# Recognizing an acidic surface on an Alistipes DUF3168 protein

A surface that mixes carboxylates with nonpolar patches makes conflicting demands. Burying a glutamate strips away its water and calls for a polar partner in return, while the alanine or leucine beside it suits hydrocarbon. The target here, a DUF3168 domain-containing protein from Alistipes, presents this problem across a helical face, a loop and neighboring strands. The binder is an antibody Fv, with residues numbered sequentially along each chain. All structures and binding effects described here are inferred by computation, not observed.

Target sequence: MNRTHLEGAAEKLTTQRDYTFYTGPEDDMGHTVRNYPAAWLAPPELHAVEGRTHGRATYDMTLHLLRPGARISPAERRTALAEMEAQMIEIFAELSLDERILAVEGLSVRPRSFSLTPHGEISQTATARIVTWF

Starting Fv: VH: EVQLQQSGPELEKPGASVKISCKASGYTYTYYYRNWVKQSNGKSLEWIGNILIGSGITSYNQKFKGRATLTVDKSSSTAYMQLKSLTSEDSAVYYCARFNLSYGSLDYWGQGTTLTVSS VL: DIQMTQSPASLSASVGETVTITCRASKNTYPRVAWYQQKQGKSPQLLVYNKGQLFEGVPSRFSGSGSGTQFSLKINSLQPEDFGSYYCQHRKSRAITFGGGTKLEIK

Co-folded model of the target and the binder:
Amino acid sequence: MNRTHLEGAAEKLTTQRDYTFYTGPEDDMGHTVRNYPAAWLAPPELHAVEGRTHGRATYDMTLHLLRPGARISPAERRTALAEMEAQMIEIFAELSLDERILAVEGLSVRPRSFSLTPHGEISQTATARIVTWF
Amino acid sequence: EVQLQQSGPELEKPGASVKISCKASGYTYTYYYRNWVKQSNGKSLEWIGNILIGSGITSYNQKFKGRATLTVDKSSSTAYMQLKSLTSEDSAVYYCARFNLSYGSLDYWGQGTTLTVSS
Amino acid sequence: DIQMTQSPASLSASVGETVTITCRASKNTYPRVAWYQQKQGKSPQLLVYNKGQLFEGVPSRFSGSGSGTQFSLKINSLQPEDFGSYYCQHRKSRAITFGGGTKLEIK
């Protein structure tokens, strides 16, 4: 339930910003992603469960934003990465307001030095712990 | 170190408009929502609305919709609240506050801006 | 929308006493309740978030609890610096609702 809810929220928040949403094992990105800009959500991983009757489940969440990287100047790359960073932070800020989410902890957003697929994308990757309640 | 610095006290007449500023320093990603709160008679707290800094998307308490306008200048990390068609009921202290994702709550507040509306 | 009814509106207590402030939601809610302290002439400060978690630097004599429609802030062994006003707050999505406040005064 909470895992599926996180996936749906990620899809909504990324598609609202004109990303095509994908999910699945990261090894599948290169032969799965066809439309850019793209958002890829790795399967959320249960990190911790606390409490018995009304408890908390914490998930490790990894989200990638991908844009085409071919024929882009260093200045254009810096601008694109800054825009994607801002979008990623807004996505997680809105996620933190979700009814099933108590907190977003340890949000880290960083670019990758190399493309995540053979297609040479520019990327921003977010990792966070998502504290949910049940 | 996080600080929210608000503009100084305002004295206005009924029917006028006021614009209050809220500048952030020690900027972090947790500043992406700026909230505004009214405190009347030194006691009652009312949420006015918030603004998402990056996109400018706003949400308002229905009570203030149409009279309050929230804006942001991203380059200076400054949020603004404009309140128009002032009445004596608008005399209050106005706070800005940041929403923190890790707490799901308003963790730091500006010092407040006193608005007095009188004839 | 959810209304928050806070009680009592005022409270007199002595240093060393234990007090409890309550907040009742008009509907059964998620545990997204926060508590703020406001000292005379100052801005509100976050004490408790997500019902029972203490904000950084808040002494352990403060505790939050509750479920369903009833939420409480307990202050054990009152200190001189604890006198002031207290507010509960609920958040539903982007919308925020505050309780009416409790003024805690020295007896």

At the outset, the heavy chain lies along the target's helical residues from E85 to L97 and reaches strand residue V104. The light chain covers target L97, the acidic loop at D98 and E99, and strand residues L102 and W133. Each trial makes one mutation in the running best, initially this design.

## Trial 1: light-chain K92H

Light-chain K92, in CDR-L3, only grazes target E99. Per the model, binding after K92H moves neither up nor down relative to the running best. Histidine stays just as marginal, which suggests that the lysine's charge contributes little. Although light-chain R94 gains a salt bridge to target E94, the mutation is not kept.

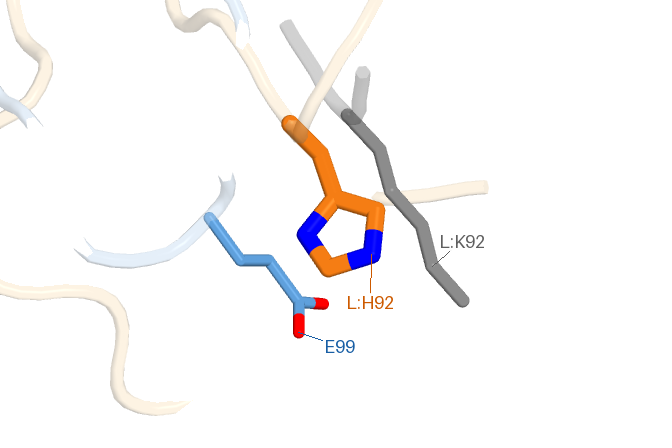
Light-chain K92H beside target E99, with the old side chain in gray, the new one in orange and the target in blue. Only one of the repeated predictions is pictured each time, with dashes for its possible hydrogen bonds; some don't hold up in repeat predictions, and the text doesn't count them.

## Trial 2: light-chain Q53E

Light-chain Q53, in CDR-L2, brushes target R56. Compared with the running best, the binder carrying Q53E shows essentially no change in predicted affinity. A glutamate could in principle pair with that arginine, but it makes no lasting contact with the target, probably because the position is too peripheral. Q53 stays.

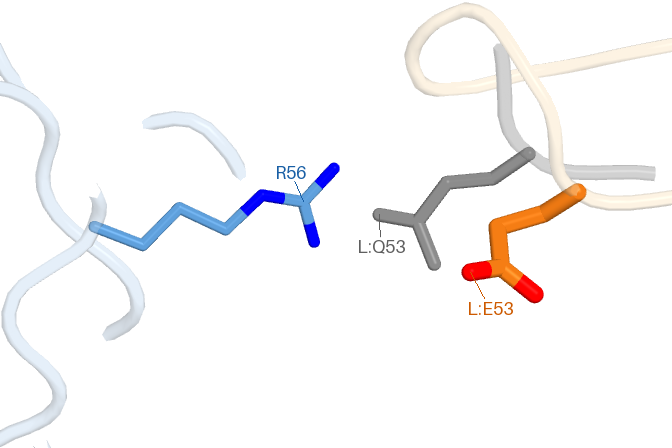
Light-chain Q53E with target R56.

## Trial 3: heavy-chain L52F

Heavy-chain L52, in CDR-H2, rests against target E94. The L52F form is predicted to perform on a par with the running best. The ring lies against target E90 and A93, and hydrogen bonds appear elsewhere, but the backbone bond between heavy-chain S55 and target E90 disappears. Gains and losses may cancel, and leucine is retained.

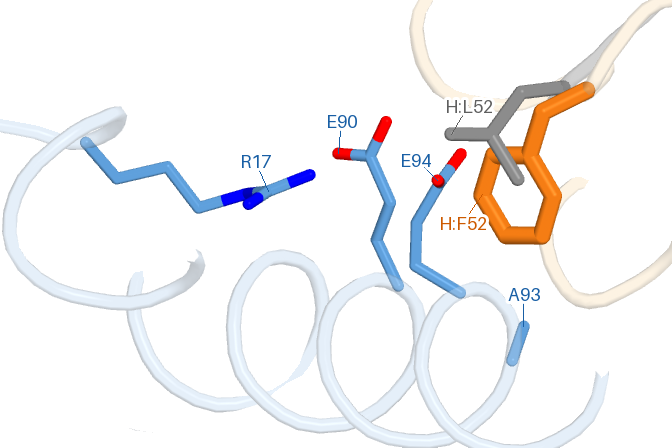
Heavy-chain L52F among target R17, E90, A93 and E94.

## Trial 4: heavy-chain F99K

Heavy-chain F99, in CDR-H3, presses against target L97. With F99K, the design is predicted to be a poorer binder than the running best. The model cannot place the variant reliably, so contacts offer no explanation. A long, charged side chain may be costly to bury beside a leucine. The mutation is dropped.

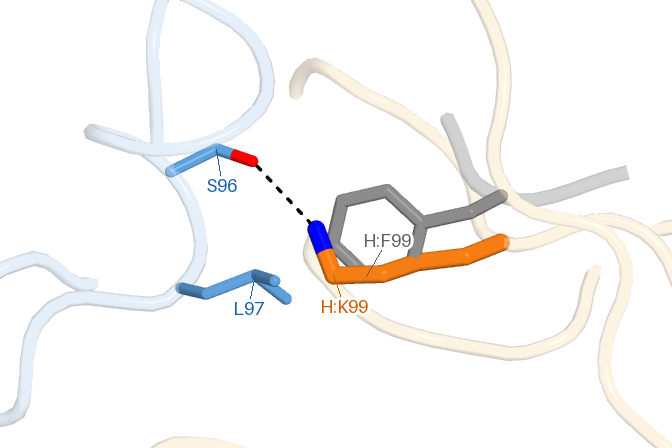
Heavy-chain F99K near target S96 and L97.

## Trial 5: heavy-chain G54F

Heavy-chain G54, in CDR-H2, hydrogen-bonds to target E90 through its backbone. Per the model, binding after G54F moves upward from the running best. The new ring lies against E90. A glutamate has a nonpolar stem beneath its charged tip, and phenylalanine probably covers surface that glycine leaves bare. G54F enters the running best.

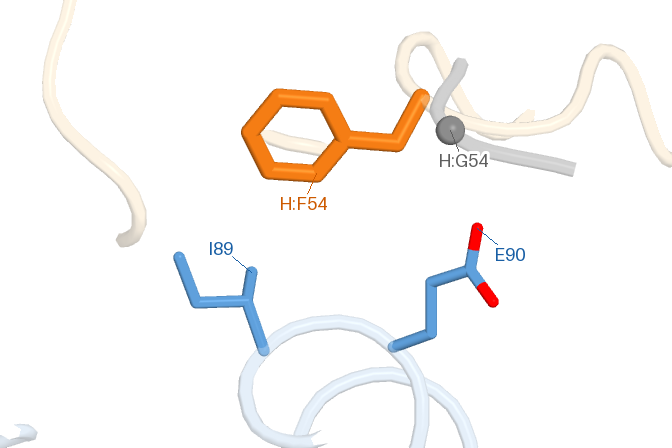
Heavy-chain G54F with target I89 and E90.

## Trial 6: light-chain S93T

Light-chain S93, in CDR-L3, makes only glancing contact with target L97 and E99. The binder carrying S93T shows about the same computed affinity as the running best. Threonine settles against E99, but one added methyl group apparently buries too little to matter. Serine stays.

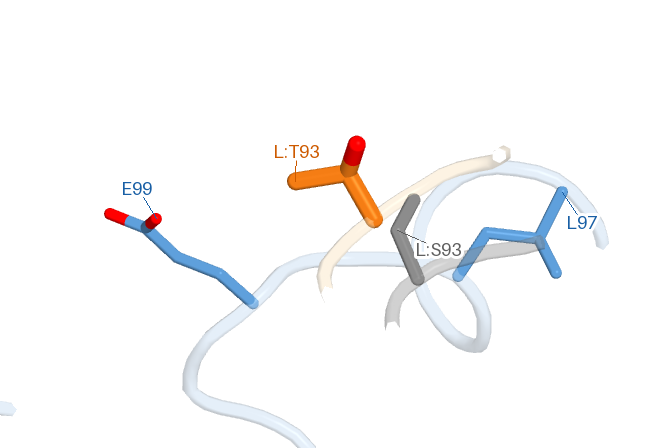
Light-chain S93T near target L97 and E99.

## Trial 7: heavy-chain F99N

Heavy-chain F99 still leans on target L97. Against the target, the F99N form is predicted to perform far better than the running best.

Asparagine itself hardly reaches L97, and the new contacts belong to its neighbors. Heavy-chain Y33 now lies against target E94 and hydrogen-bonds to it, while the backbone of heavy-chain L101 exchanges its bond with target V104 for one with S96. A compact, neutral residue may let the loops settle in a way that neither bulky phenylalanine nor long, charged lysine allows. F99N is carried forward.

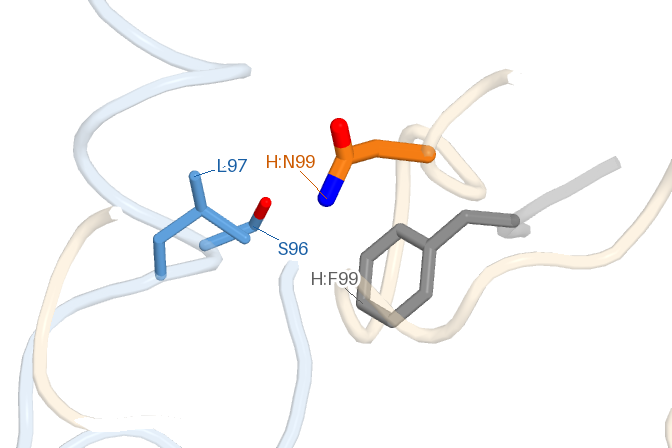
Heavy-chain F99N near target S96 and L97.

## Trial 8: heavy-chain S55N

Heavy-chain S55, in CDR-H2, hydrogen-bonds to target E90 through both its backbone and its hydroxyl. S55N is expected to make a far poorer binder than the running best. No dependable pose emerges, so the cause is uncertain. Asparagine can also donate hydrogen bonds, but its greater size and reach may not fit where the short serine does. S55 is kept.

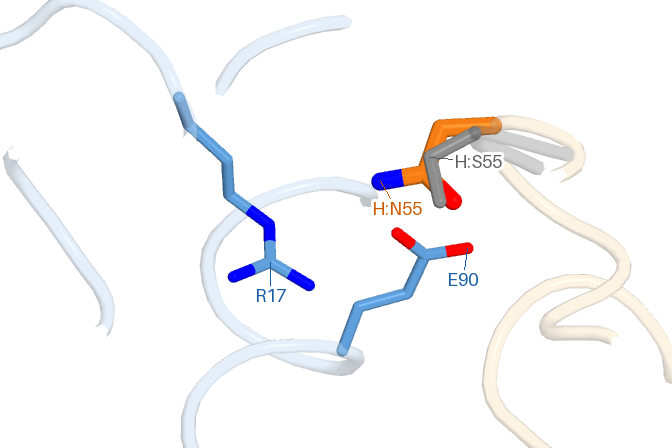
Heavy-chain S55N, overlaid on the earlier design's pose, with target R17 and E90.

## Trial 9: heavy-chain S55Y

The same heavy-chain serine, hydrogen-bonded to target E90, now becomes tyrosine. Per the model, binding after S55Y falls far below that of the running best. The ring lies against target Q87 and E90, but the serine's bonds are gone, and neighboring heavy-chain F54 loses its contacts with target E83 and E90. The bulk seems to displace a useful neighbor without replacing the polar link. The mutation is rejected.

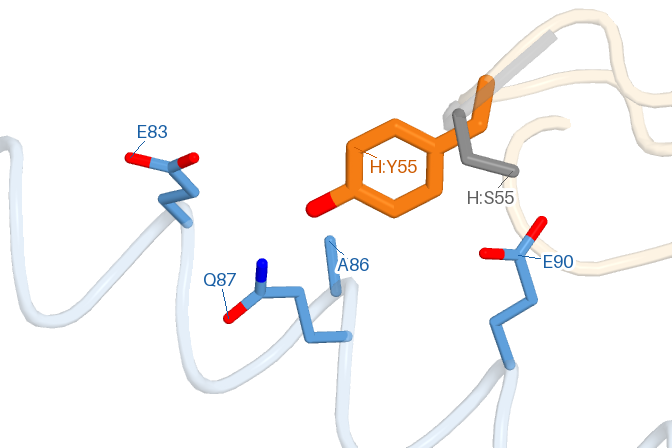
Heavy-chain S55Y among target E83, A86, Q87 and E90.

## Trial 10: heavy-chain L52K

In the running best, heavy-chain L52 sits against target E90. By comparison, the binder carrying L52K shows a loss of predicted affinity. Lysine also lies against E90 but forms no salt bridge, and heavy-chain L101 loses its contacts with target A93 and S96. Since phenylalanine was tolerated, the position probably prefers a nonpolar group to an unpaired charge. Leucine remains.

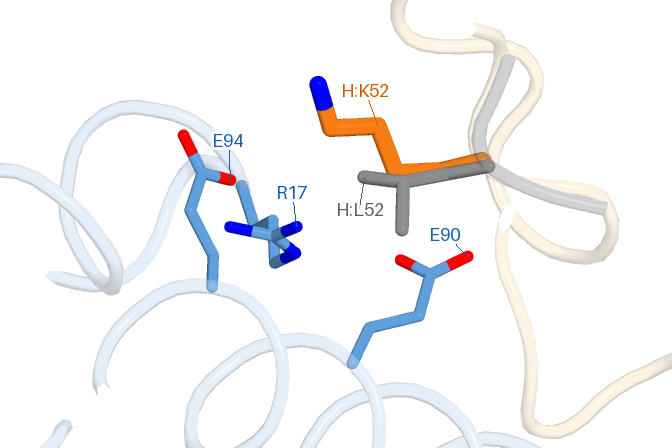
Heavy-chain L52K with target R17, E90 and E94.

## Trial 11: light-chain P31F

Light-chain P31, in CDR-L1, nestles against target L102 and W133. The P31F form is predicted to perform far worse than the running best. Phenylalanine touches the same residues, so the contacts do not account for the drop. Proline's compact ring may fit the patch more closely, or its constrained backbone may hold the loop in shape. P31 is retained.

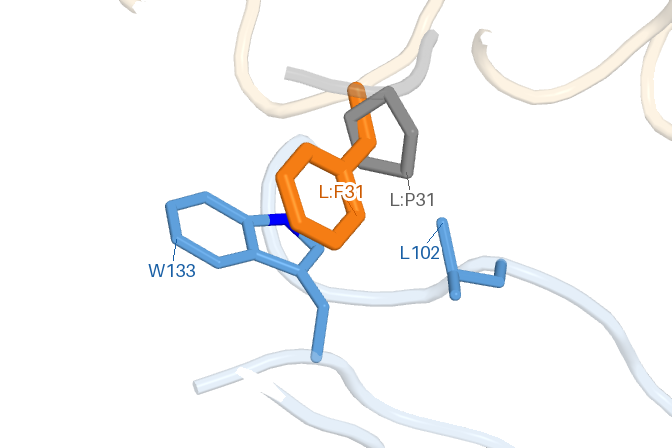
Heavy lifting aside, light-chain P31F is shown with target L102 and W133.

## Trial 12: heavy-chain Y33R

Heavy-chain Y33, in CDR-H1, touches target A93, E94 and L97 and hydrogen-bonds to E94. With Y33R, the design is predicted to be a better binder than the running best.

Arginine forms a salt bridge with E94, and this charge pairing plausibly outweighs the lost aromatic contact. The surroundings also shift: heavy-chain Y29 and Y32 gain hydrogen bonds to the backbone of target A86 and A93, respectively, while heavy-chain F54 leaves target E90. Y33R joins G54F and F99N in the running best.

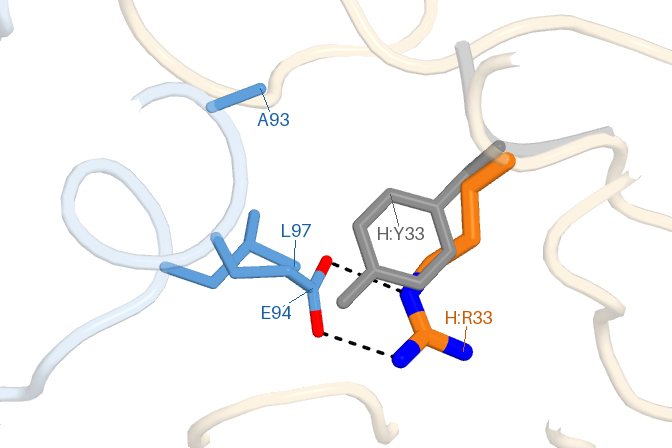
Heavy-chain Y33R with target A93, E94 and L97.

## Trial 13: heavy-chain S102R

Heavy-chain S102, in CDR-H3, hydrogen-bonds to the backbone of target V104 through its own backbone and its hydroxyl. Per the model, S102R leaves binding about level with the running best. Arginine keeps the backbone bond and trades the hydroxyl's bond for a salt bridge with target E105. The exchange appears to be even, and serine stays.

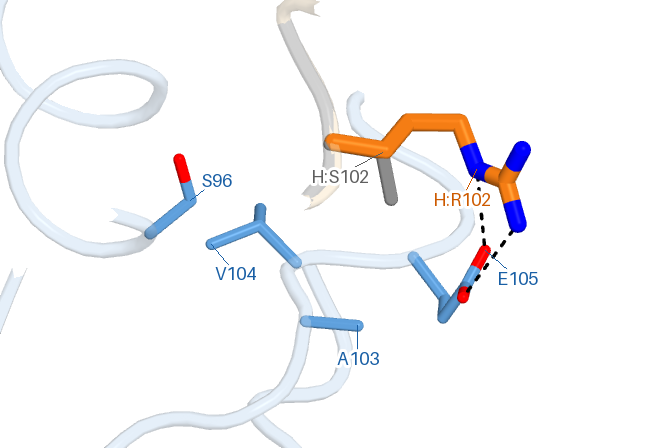
Heavy-chain S102R among target S96, A103, V104 and E105.

## Trial 14: heavy-chain Y29S

Heavy-chain Y29, in CDR-H1, covers target A86 and I89 and hydrogen-bonds to the A86 backbone. Compared with the running best, the binder carrying Y29S shows lower computed affinity. Serine holds no contact with the target, and heavy-chain Y32 loses its hold on target A93 and E94. Heavy-chain Y31 moves against target I89, apparently without making up the difference. The long aromatic side chain probably anchors this loop, and it is kept.

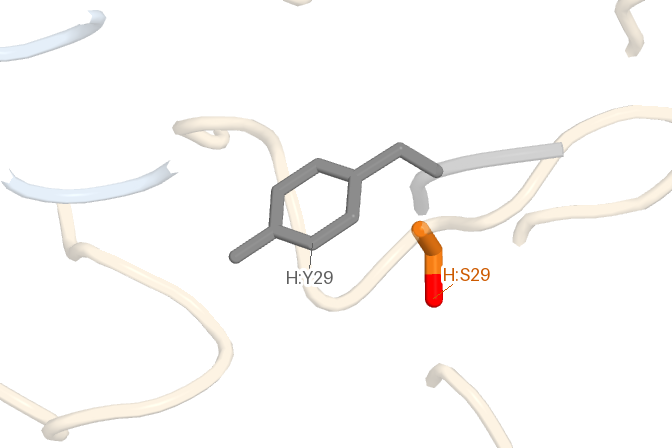
Heavy-chain Y29S, with the old binder overlaid on the new pose and no target residue near enough to draw.

## Trial 15: light-chain R91K

Light-chain R91, in CDR-L3, lies along target L97 and hydrogen-bonds to its backbone. The R91K form is predicted to perform about as well as the running best. Lysine preserves the side-chain contact without the hydrogen bond, suggesting that the long aliphatic stem matters more than the tip. The mutation is not adopted.

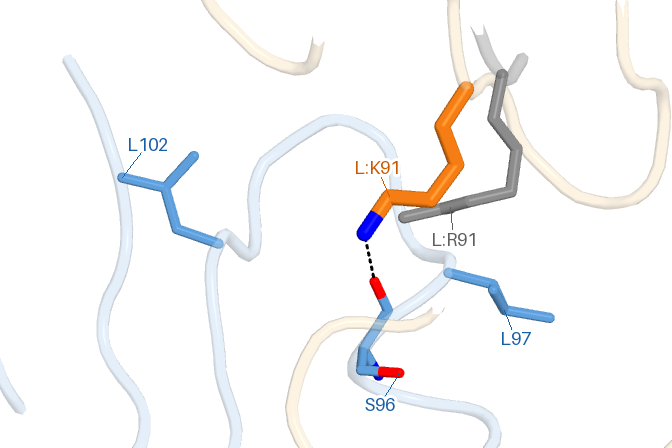
Light-chain R91K with target S96, L97 and L102.

## Trial 16: heavy-chain S55A

Heavy-chain S55 now hydrogen-bonds to target E90 through its hydroxyl. S55A is expected to give a poorer binder than the running best. Alanine manages only a backbone bond to E90, and heavy-chain I57 loses contact with target Q16. Because alanine adds no bulk, the hydroxyl itself appears to count, while the steeper predicted losses with asparagine and tyrosine suggest a size limit as well. Serine remains.

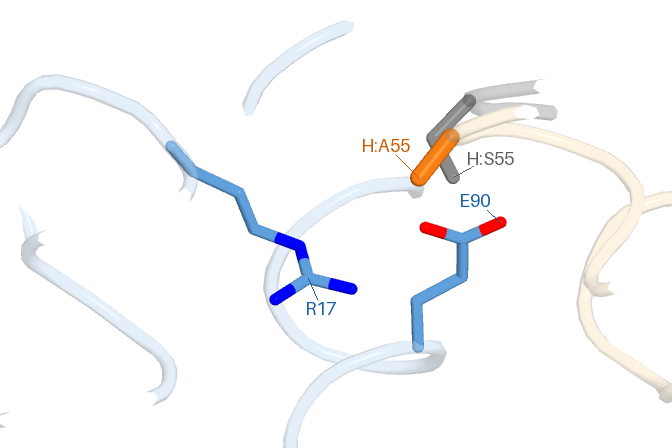
Heavy-chain S55A with target R17 and E90.

## Trial 17: heavy-chain F54E

Heavy-chain F54 now spreads over target E83, A86 and Q87. Per the model, binding after F54E moves downward from the running best. The glutamate only skims target E90, and heavy-chain Y29 loses its contacts with target A86 and I89. Like glycine, glutamate fails to cover the helix, and it probably suffers repulsion from the nearby carboxylates too. Phenylalanine stays.

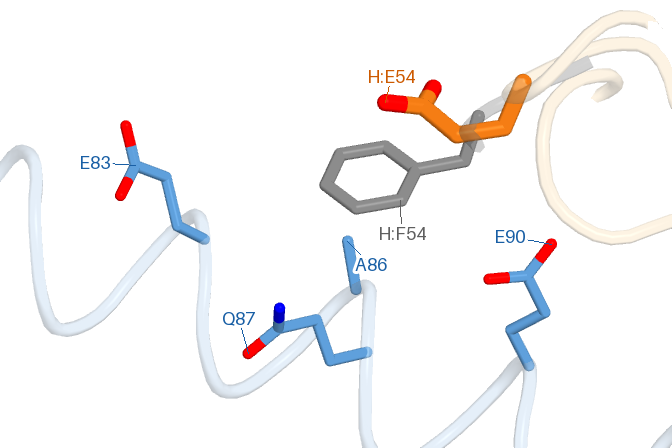
Heavy-chain F54E among target E83, A86, Q87 and E90.

## The final design

The overall best carries heavy-chain Y33R, G54F and F99N, with the light chain unchanged. It is predicted to bind far better than the starting Fv, and its interface is modelled with confidence.

Final Fv: VH: EVQLQQSGPELEKPGASVKISCKASGYTYTYYRRNWVKQSNGKSLEWIGNILIFSGITSYNQKFKGRATLTVDKSSSTAYMQLKSLTSEDSAVYYCARNNLSYGSLDYWGQGTTLTVSS VL: DIQMTQSPASLSASVGETVTITCRASKNTYPRVAWYQQKQGKSPQLLVYNKGQLFEGVPSRFSGSGSGTQFSLKINSLQPEDFGSYYCQHRKSRAITFGGGTKLEIK

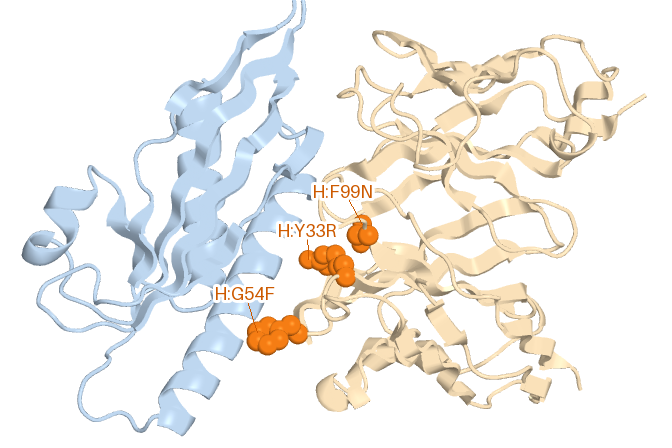
The final complex, with the target in pale blue, the binder in pale orange and the side chains that differ from the start as orange spheres.

## What this target wants from a binder

Along the helical face, the predictions favor aromatic cover combined with well-placed polar partners. Heavy-chain Y29 covers target A86 and I89, and heavy-chain F54 covers target E83, A86 and Q87. Target E94 takes a salt bridge from heavy-chain R33, while target E90 takes a small hydroxyl from heavy-chain S55, with a nonpolar residue alongside at heavy-chain 52. Near target L97, the compact, neutral heavy-chain N99 is preferred despite making little direct contact.

On the strands, the predictions favor light-chain P31 against target L102 and W133. Heavy-chain 102 bonds to the backbone of target V104 as either serine or arginine. The substitutions tried at light-chain 53, 91, 92 and 93 make little predicted difference.

The predictions argue against enlarging heavy-chain S55 or removing its hydroxyl, shortening heavy-chain Y29, putting an acid at heavy-chain 54 and placing a bulky ring at light-chain 31. They also disfavor lysine at heavy-chain 52 or 99. Even on this acidic surface, added positive charge is predicted to help only where it meets a carboxylate, and not always then.